The nanobody covers a largely hydrophobic surface on a nucleotidyltransferase domain protein from Leptospira wolbachii, made up of an aromatic-rich helix, the neighbouring strands and a loop.

Target sequence: MAGLFFFQNRDVLKMIQNEIKEKLRQIAKSHEKDGLEIIGYFGSFATNSENNKSDLDVLFRTTKIAADKYPGWKIFNLYEEVRKELEEEFKLKVDLADIDALTEIGKKYIIPSVVYV

Starting nanobody: QVQLQESGGGLVQAGGSLRLSCAASGHSIGGFLMGWFRQAPGKEREFVGAIKSNGEILSYADSVKDRFTISRDNAKNTVYLEMNNLKPEDTAVYYCAARLGPGTSGGGRMGEEYWGQGTQVTVSS

A model of the two together, with the target as the first chain:
């Protein structure tokens, strides 16, 4: 096991991040018609400080397409569908964050750490 | 475990204005999308509008767009509905609702939903 860890940590971390990005892009593409865009991920996975309790934190945006297709509280159907798909894909708990609902403190903390897809 | 209490309803003449308040207790509304709904007698409850946790508008129903304004004051744990140019068709019981949004800091599960008891608005012609 120690020998496998001697492969360059930077290269392994890039492969993990590239895998996360690719999976996020696939799910984002399937929801373009619904007006949901995945911007990226943040938090412990984005800073490579994750542990076995870490959730995957995913930053998203909705467009006018989503507002038209999911009026009112129906937008929660879209949020829940996407969260469940992400959890199935990554086999992790996933927390969604709406970039257009962040507080000023949330913007300062979250935005600099985002790994964009 | 959010308790919601609406106030400010009443009788108003067509063309008039009212401002409804929704005071929340038991929990901060900072992680919640806050919404207003209404129900006229014999009709289904209909969406009026909602506001995101940071004060950005989610949407308004077409029937109230440009006449109604939702705002929130998270420090006072309160949401408002300012209704202008009221019409008899706006007569209904108005309900405040809270729904736990994405990326919440309030605990609980996304989509958890709480409702107030409602306040009557009657618009006379």
């Amino acid at each position: 096991m120690a020998g496998l860890f001697f492969f360059q940590n930077r290269d392994v971390l890039k492969m993990i991040q590239n895998e996360i990005k690719e999976k996020l892009r696939q799910i984002a593409k399937s929801h373009e018609k619904d007006g949901l865009e995945i911007i990226g991920y943040f938090g412990s996975f984005a800073t490579n400080s994750e542990n076995n309790k870490s959730d995957l934190d995913v930053l998203f945006r909705t467009t006018k397409i989503a507002a038209d297709k999911y009026p009112g509280w129906k937008i929660f159907n879209l949020y829940e569908e996407v969260r469940k798909e992400l959890e199935e894909e990554f086999k992790l708990k996933v927390d969604l964050a709406d970039i257009d609902a962040l507080t000023e403190i949330g913007k300062k903390y979250i935005i600099p750490s985002v790994v964009y897809v | 475990q959010v308790q919601l209490q609406e106030s400010g309803g009443g009788l108003v003449q067509a063309g008039g204005s009212l401002r409804l308040s929704c005071a929340a207790s038991g929990h901060s509304i900072g992680g919640f999308l806050m919404g207003w709904f209404r129900q006229a007698p014999g009709k289904e409850r209909e969406f009026v509008g909602a506001i995101k946790s940071n004060g950005e508008i989610l949407s308004y129903a077409d029937s109230v767009k440009d006449r109604f304004t939702i705002s929130r004051d998270n420090a006072k744990n309160t949401v408002y509905l300012e209704m202008n140019n009221l019409k008899p068709e706006d007569t209904a019981v108005y309900y405040c609702a809270a729904r736990l949004g994405p990326g919440t800091s309030g605990g609980g599960r996304m989509g958890e939903e709480y409702w107030g008891q409602g306040t009557q608005v009657t618009v006379s012609s």

Every structure and binding effect here is a computed prediction, not a measurement. Numbering runs sequentially along each chain, without an antibody scheme. All mutations are in the nanobody, and each variant is compared with the reference, the best design so far.

Changing glutamate 56 to tyrosine in CDR2 and proline 102 to phenylalanine in CDR3 is predicted to diminish binding. Position 56 only grazes target Asp100 either way. The proline rests on the target's Phe60, Tyr79 and Leu96, whereas the phenylalanine meets target Ala97 in a shifted pose, perhaps because its ring cannot fit the same spot.

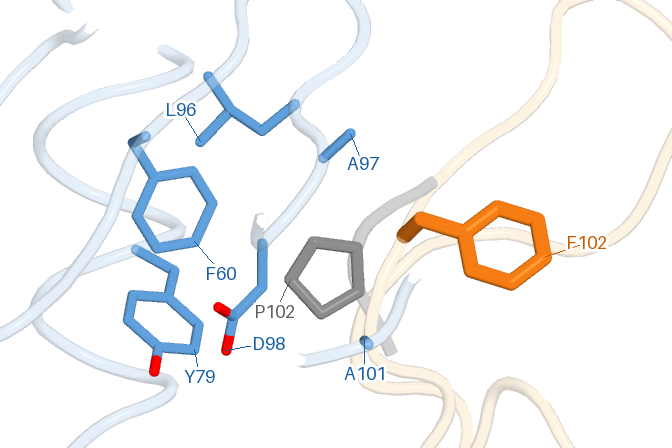
Proline 102 to phenylalanine near target Phe60, Tyr79, Leu96 and Ala97, with the old side chain gray, the new one orange and target residues blue. In every panel, a dashed line is a polar contact in that particular model; the text counts only contacts that most of the models share.

A variant combining glycine 35 to threonine, alanine 50 to glycine, arginine 99 to lysine and leucine 100 to phenylalanine is a poorer predicted binder. Thr35 in CDR1 gains a hydrogen bond to target Trp73, but the binder's positions 50 and 33 stop packing against that ring. Lys99 keeps the arginine's contacts, and position 100 stays peripheral. The lost packing may outweigh the new bond.

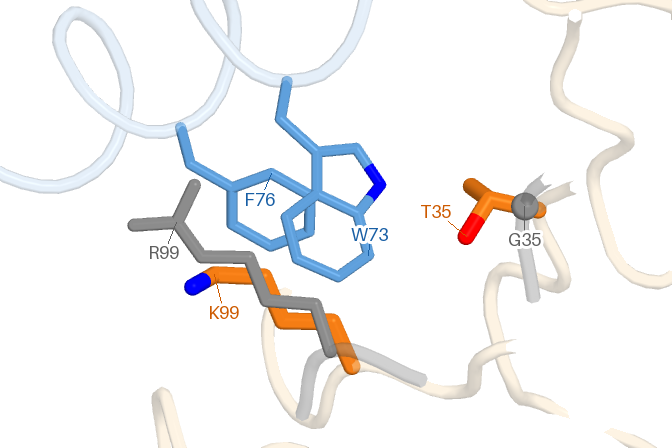
Arginine 99 to lysine and glycine 35 to threonine beside target Trp73 and Phe76.

With leucine 100 to arginine alone, predicted binding is stronger, and this becomes the reference. Both CDR3 side chains merely brush target Phe76, so the contacts offer no explanation. A charged group may simply suit a position with so little to pack against.

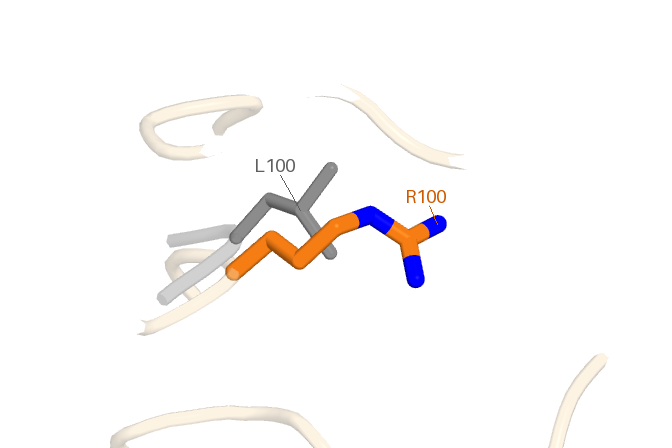
Leucine 100 to arginine, with no target residue close enough to draw.

Glycine 31 to serine, leucine 33 to isoleucine, arginine 99 to glycine and glycine 101 to alanine are together predicted to boost binding, and all are kept. Ile33 in CDR1 preserves the packing on target Trp73 and Phe76, which Gly99 largely gives up. Positions 31 and 101 still make little or no contact, while framework Phe37 reaches target Gly72. Removing the long arginine might ease crowding, but no mutation can be credited individually.

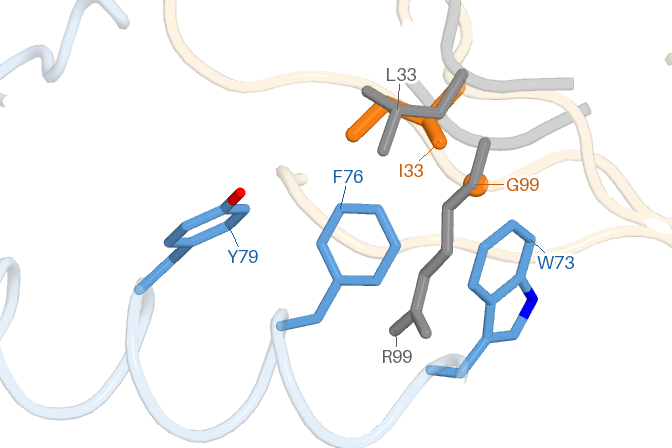
Leucine 33 to isoleucine and arginine 99 to glycine near target Trp73, Phe76 and Tyr79.

For serine 53 to glycine, proline 102 to alanine and glycine 103 to valine, the predicted effect is positive, giving a new reference. The pose shifts, and Ala102 lies against target Ala97 and Ala101, away from the proline's old patch. Val103 retains the backbone hydrogen bond to target Leu96 and adds packing on target Asp95. In CDR2, Gly53 makes only light contact, while Lys52 moves its salt bridge from target Asp98 to Asp100. Both loops may sit better this way.

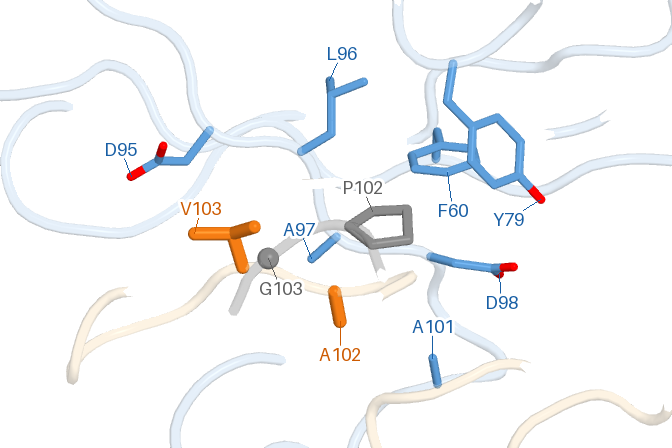
Proline 102 to alanine and glycine 103 to valine near target Asp95, Leu96, Ala97 and Ala101.

Predicted binding is far weaker after arginine 109 to tyrosine. This CDR3 arginine has no stable contact with the target, yet without it the complex cannot be modelled reliably. Its charge or its influence on loop shape could matter, but the contacts do not say.

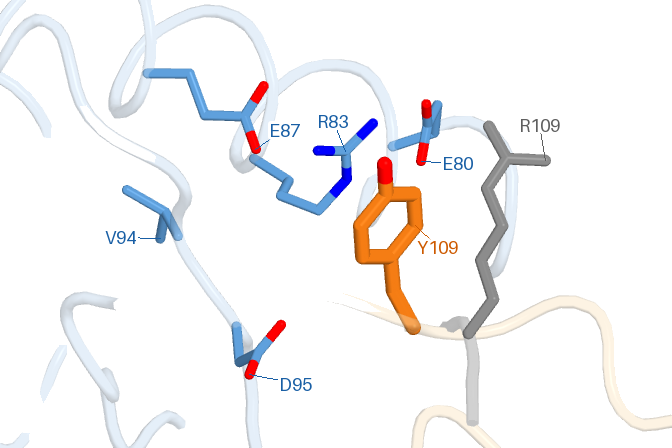
Arginine 109 to tyrosine near target Glu80, Arg83, Glu87 and Asp95.

Glycine 30 to methionine, glycine 35 to tyrosine and methionine 110 to tryptophan make a much poorer predicted binder, with no trustworthy pose. In the reference, both glycines only skim the target, while Met110 covers the target's Phe60, Tyr79 and Leu96. A rigid indole may not fit where flexible methionine does, though either of the other enlargements could also be responsible.

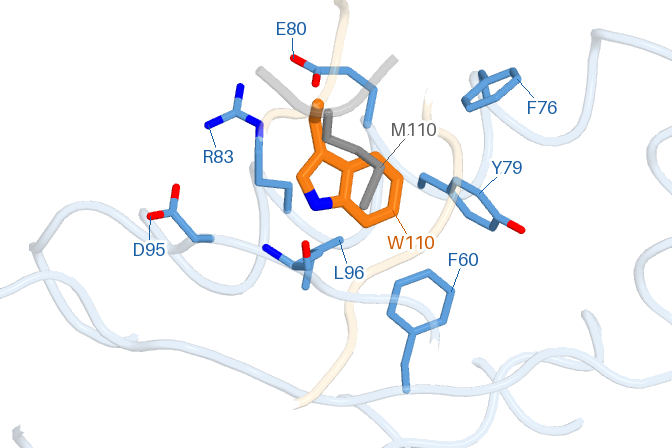
Methionine 110 to tryptophan, laid onto the earlier design's pose, near target Phe60, Tyr79 and Leu96.

Alanine 50 to leucine leaves predicted binding essentially unchanged, so the reference stays. The leucine packs against target Gly72 and Trp73, where the alanine only grazes Trp73. There appears to be room at this CDR2 position, but little reward for filling it.

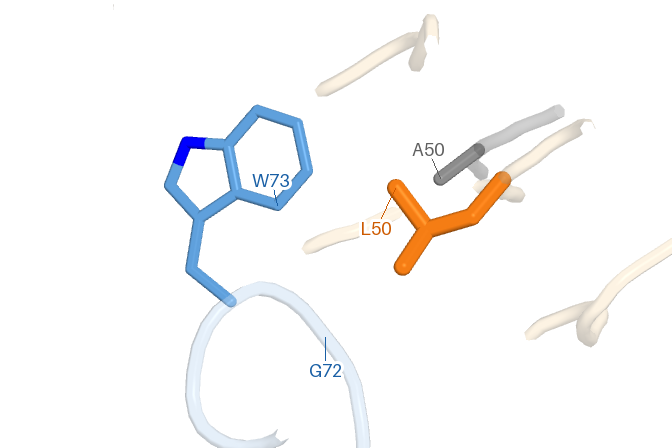
Alanine 50 to leucine beside target Gly72 and Trp73.

Pairing glycine 30 to serine with alanine 102 to isoleucine has a strongly negative predicted effect. Ser30 remains as marginal as the glycine. Ile102 adds target Leu102 to the alanine's contacts, but the binder's Thr104 loses its packing on target Ile110. The branched side chain may push this stretch of CDR3 out of place, although it is not tested alone.

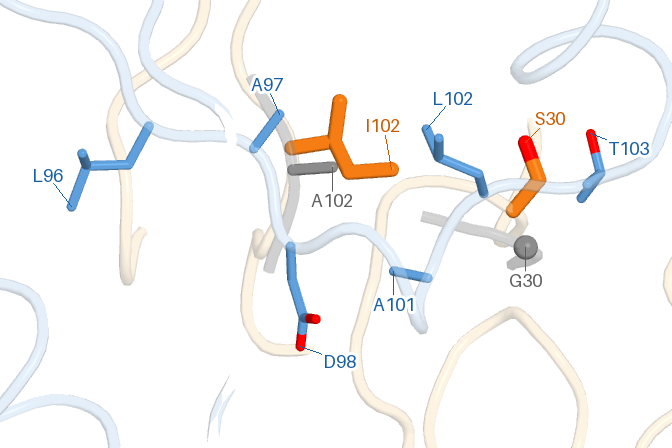
Alanine 102 to isoleucine and glycine 30 to serine near target Ala97, Ala101, Leu102 and Thr103.

Serine 31 to arginine with arginine 100 to phenylalanine is predicted to diminish binding sharply. Neither original residue does more than brush the target, and the variant has no dependable pose to inspect. Losing the arginine that was favorable earlier is one plausible cause, and added bulk in CDR1 is another.

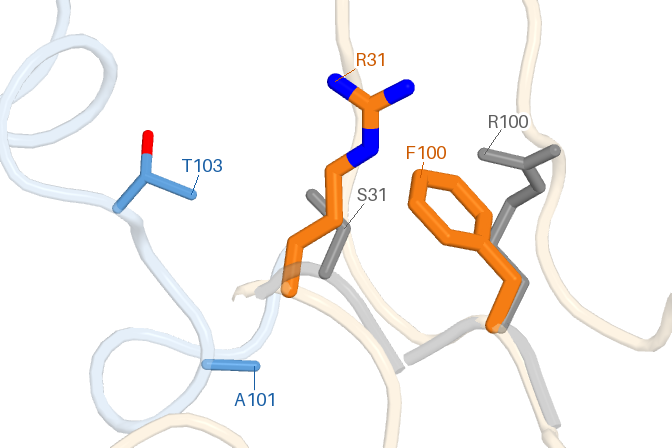
Serine 31 to arginine and arginine 100 to phenylalanine, shown with target Ala101 and Thr103.

Serine 28 to glutamate plus glycine 30 to valine gives a better predicted binder, which takes over as the reference. Both CDR1 positions go from glancing contact to real packing, Glu28 on target Thr103 and Val30 on target Ala101, Leu102 and Thr103. A compact hydrophobic side chain seems well matched to this loop, though the two mutations share the credit.

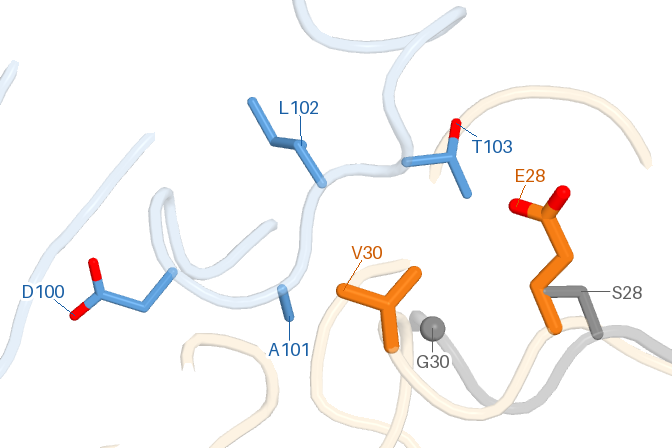
Glycine 30 to valine and serine 28 to glutamate beside target Ala101, Leu102 and Thr103.

When isoleucine 33 to phenylalanine joins glycine 99 to arginine, arginine 100 to leucine and glutamate 113 to aspartate, predicted binding is much weaker. Phe33 extends to target Tyr79 and Asp98, Arg99 packs on target Trp73 and Phe76, and Asp113 hydrogen-bonds to that tryptophan. Leu100 stays peripheral. Meanwhile the binder's Val30, Leu58 and Ala97 each lose packing, suggesting that bulk over the aromatic rings displaces other parts of the interface.

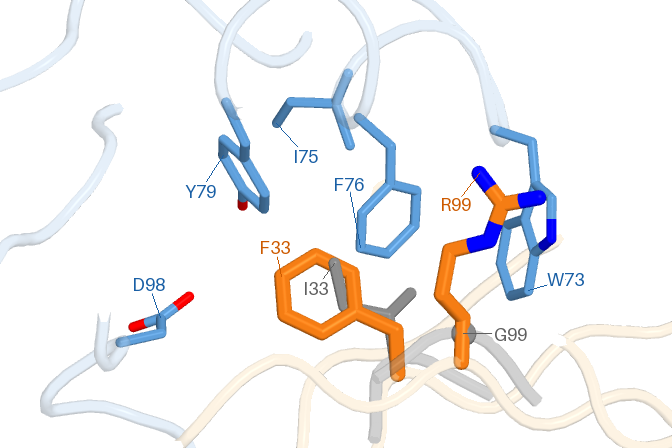
Isoleucine 33 to phenylalanine and glycine 99 to arginine near target Trp73, Phe76, Tyr79 and Asp98.

On its own, isoleucine 33 to phenylalanine is a poorer predicted binder. The ring keeps target Trp73 and Phe76 and adds Thr62 and Asp98, but the binder's Glu28 and Val30 lose packing on the target loop. The gain at one CDR1 position apparently costs its neighbours. The drop is smaller than in the previous variant, so the other mutations there probably add to the damage.

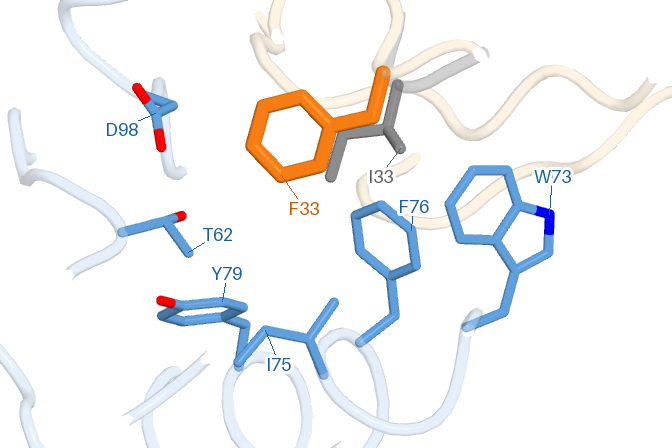
Isoleucine 33 to phenylalanine among target Thr62, Trp73, Phe76 and Asp98.

The predicted effect of threonine 104 to leucine is about neutral, and it is not kept. This CDR3 leucine adds target Phe42 and Leu102 to the threonine's contact with target Ile110, but the binder's Val30 slips off target Ala101. The two changes may cancel.

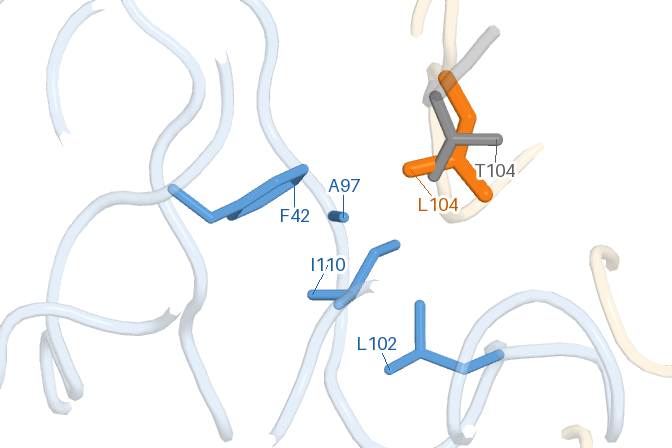
Threonine 104 to leucine near target Phe42, Leu102 and Ile110.

Glycine 53 to alanine, alanine 98 to valine and arginine 100 to valine are jointly predicted to diminish binding. Ala53 packs on target Ala101 and Thr103, while both CDR3 valines remain marginal. CDR1 gains backbone hydrogen bonds to target Thr103 but loses packing through Glu28 and Val30. The new methyl may compete for their space, and losing Arg100 may also count.

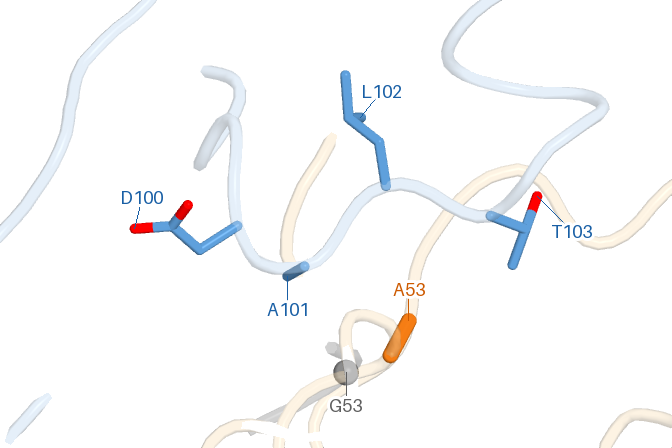
Glycine 53 to alanine beside target Ala101 and Thr103.

Glycine 35 to phenylalanine makes no real difference to predicted binding and is not adopted. Where the glycine hardly reaches the target, the ring packs on Gly72, Trp73 and Phe76. However, the binder's Ile33 loses target Trp73 and its Val30 loses target Ala101, so this looks like an even trade.

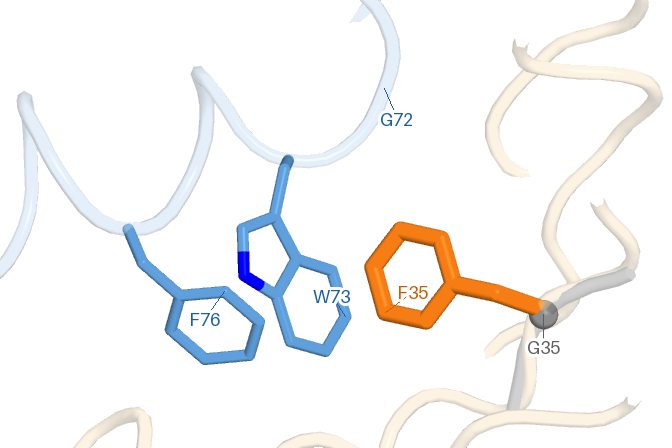
Glycine 35 to phenylalanine beside target Gly72, Trp73 and Phe76.

The best design overall is the reference that gained Glu28 and Val30. It is a far better predicted binder than the starting nanobody, with a confidently modelled interface.

Final sequence: QVQLQESGGGLVQAGGSLRLSCAASGHEIVSFIMGWFRQAPGKEREFVGAIKGNGEILSYADSVKDRFTISRDNAKNTVYLEMNNLKPEDTAVYYCAAGRAAVTSGGGRMGEEYWGQGTQVTVSS

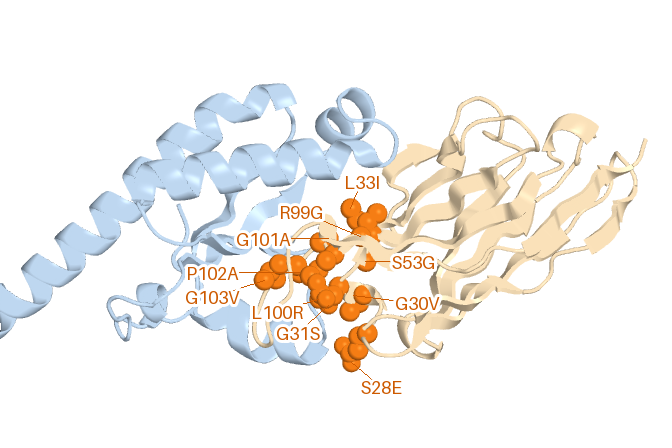
The whole final complex, with the target pale blue, the binder pale orange and side chains that differ from the start as orange spheres.

On this target, the predictions favor moderately sized hydrophobic side chains over the aromatic patches. The binder's Ile33 covers target Trp73 and Phe76, with framework Phe37 also on the tryptophan, while flexible Met110 covers target Phe60, Tyr79 and Leu96. Along the target strand, they favor a small residue at binder position 102, with the binder's Ala101 and Val103 making backbone hydrogen bonds to target Asp98 and Leu96. The target loop suits compact packing from Val30 alongside Glu28, and its Asp100 is met by the binder's charged Lys52 and polar Asn54.

The predictions also favor keeping the binder's Arg100 and Arg109, although neither makes a firm contact. Avoid phenylalanine at binder position 33, and be wary of bulk at 53, 99, 102 and 110, where the evidence comes from combined mutations. Larger hydrophobic residues at 35, 50 and 104 can be tolerated but bring no predicted gain, and extra contacts are often paid for elsewhere in the interface.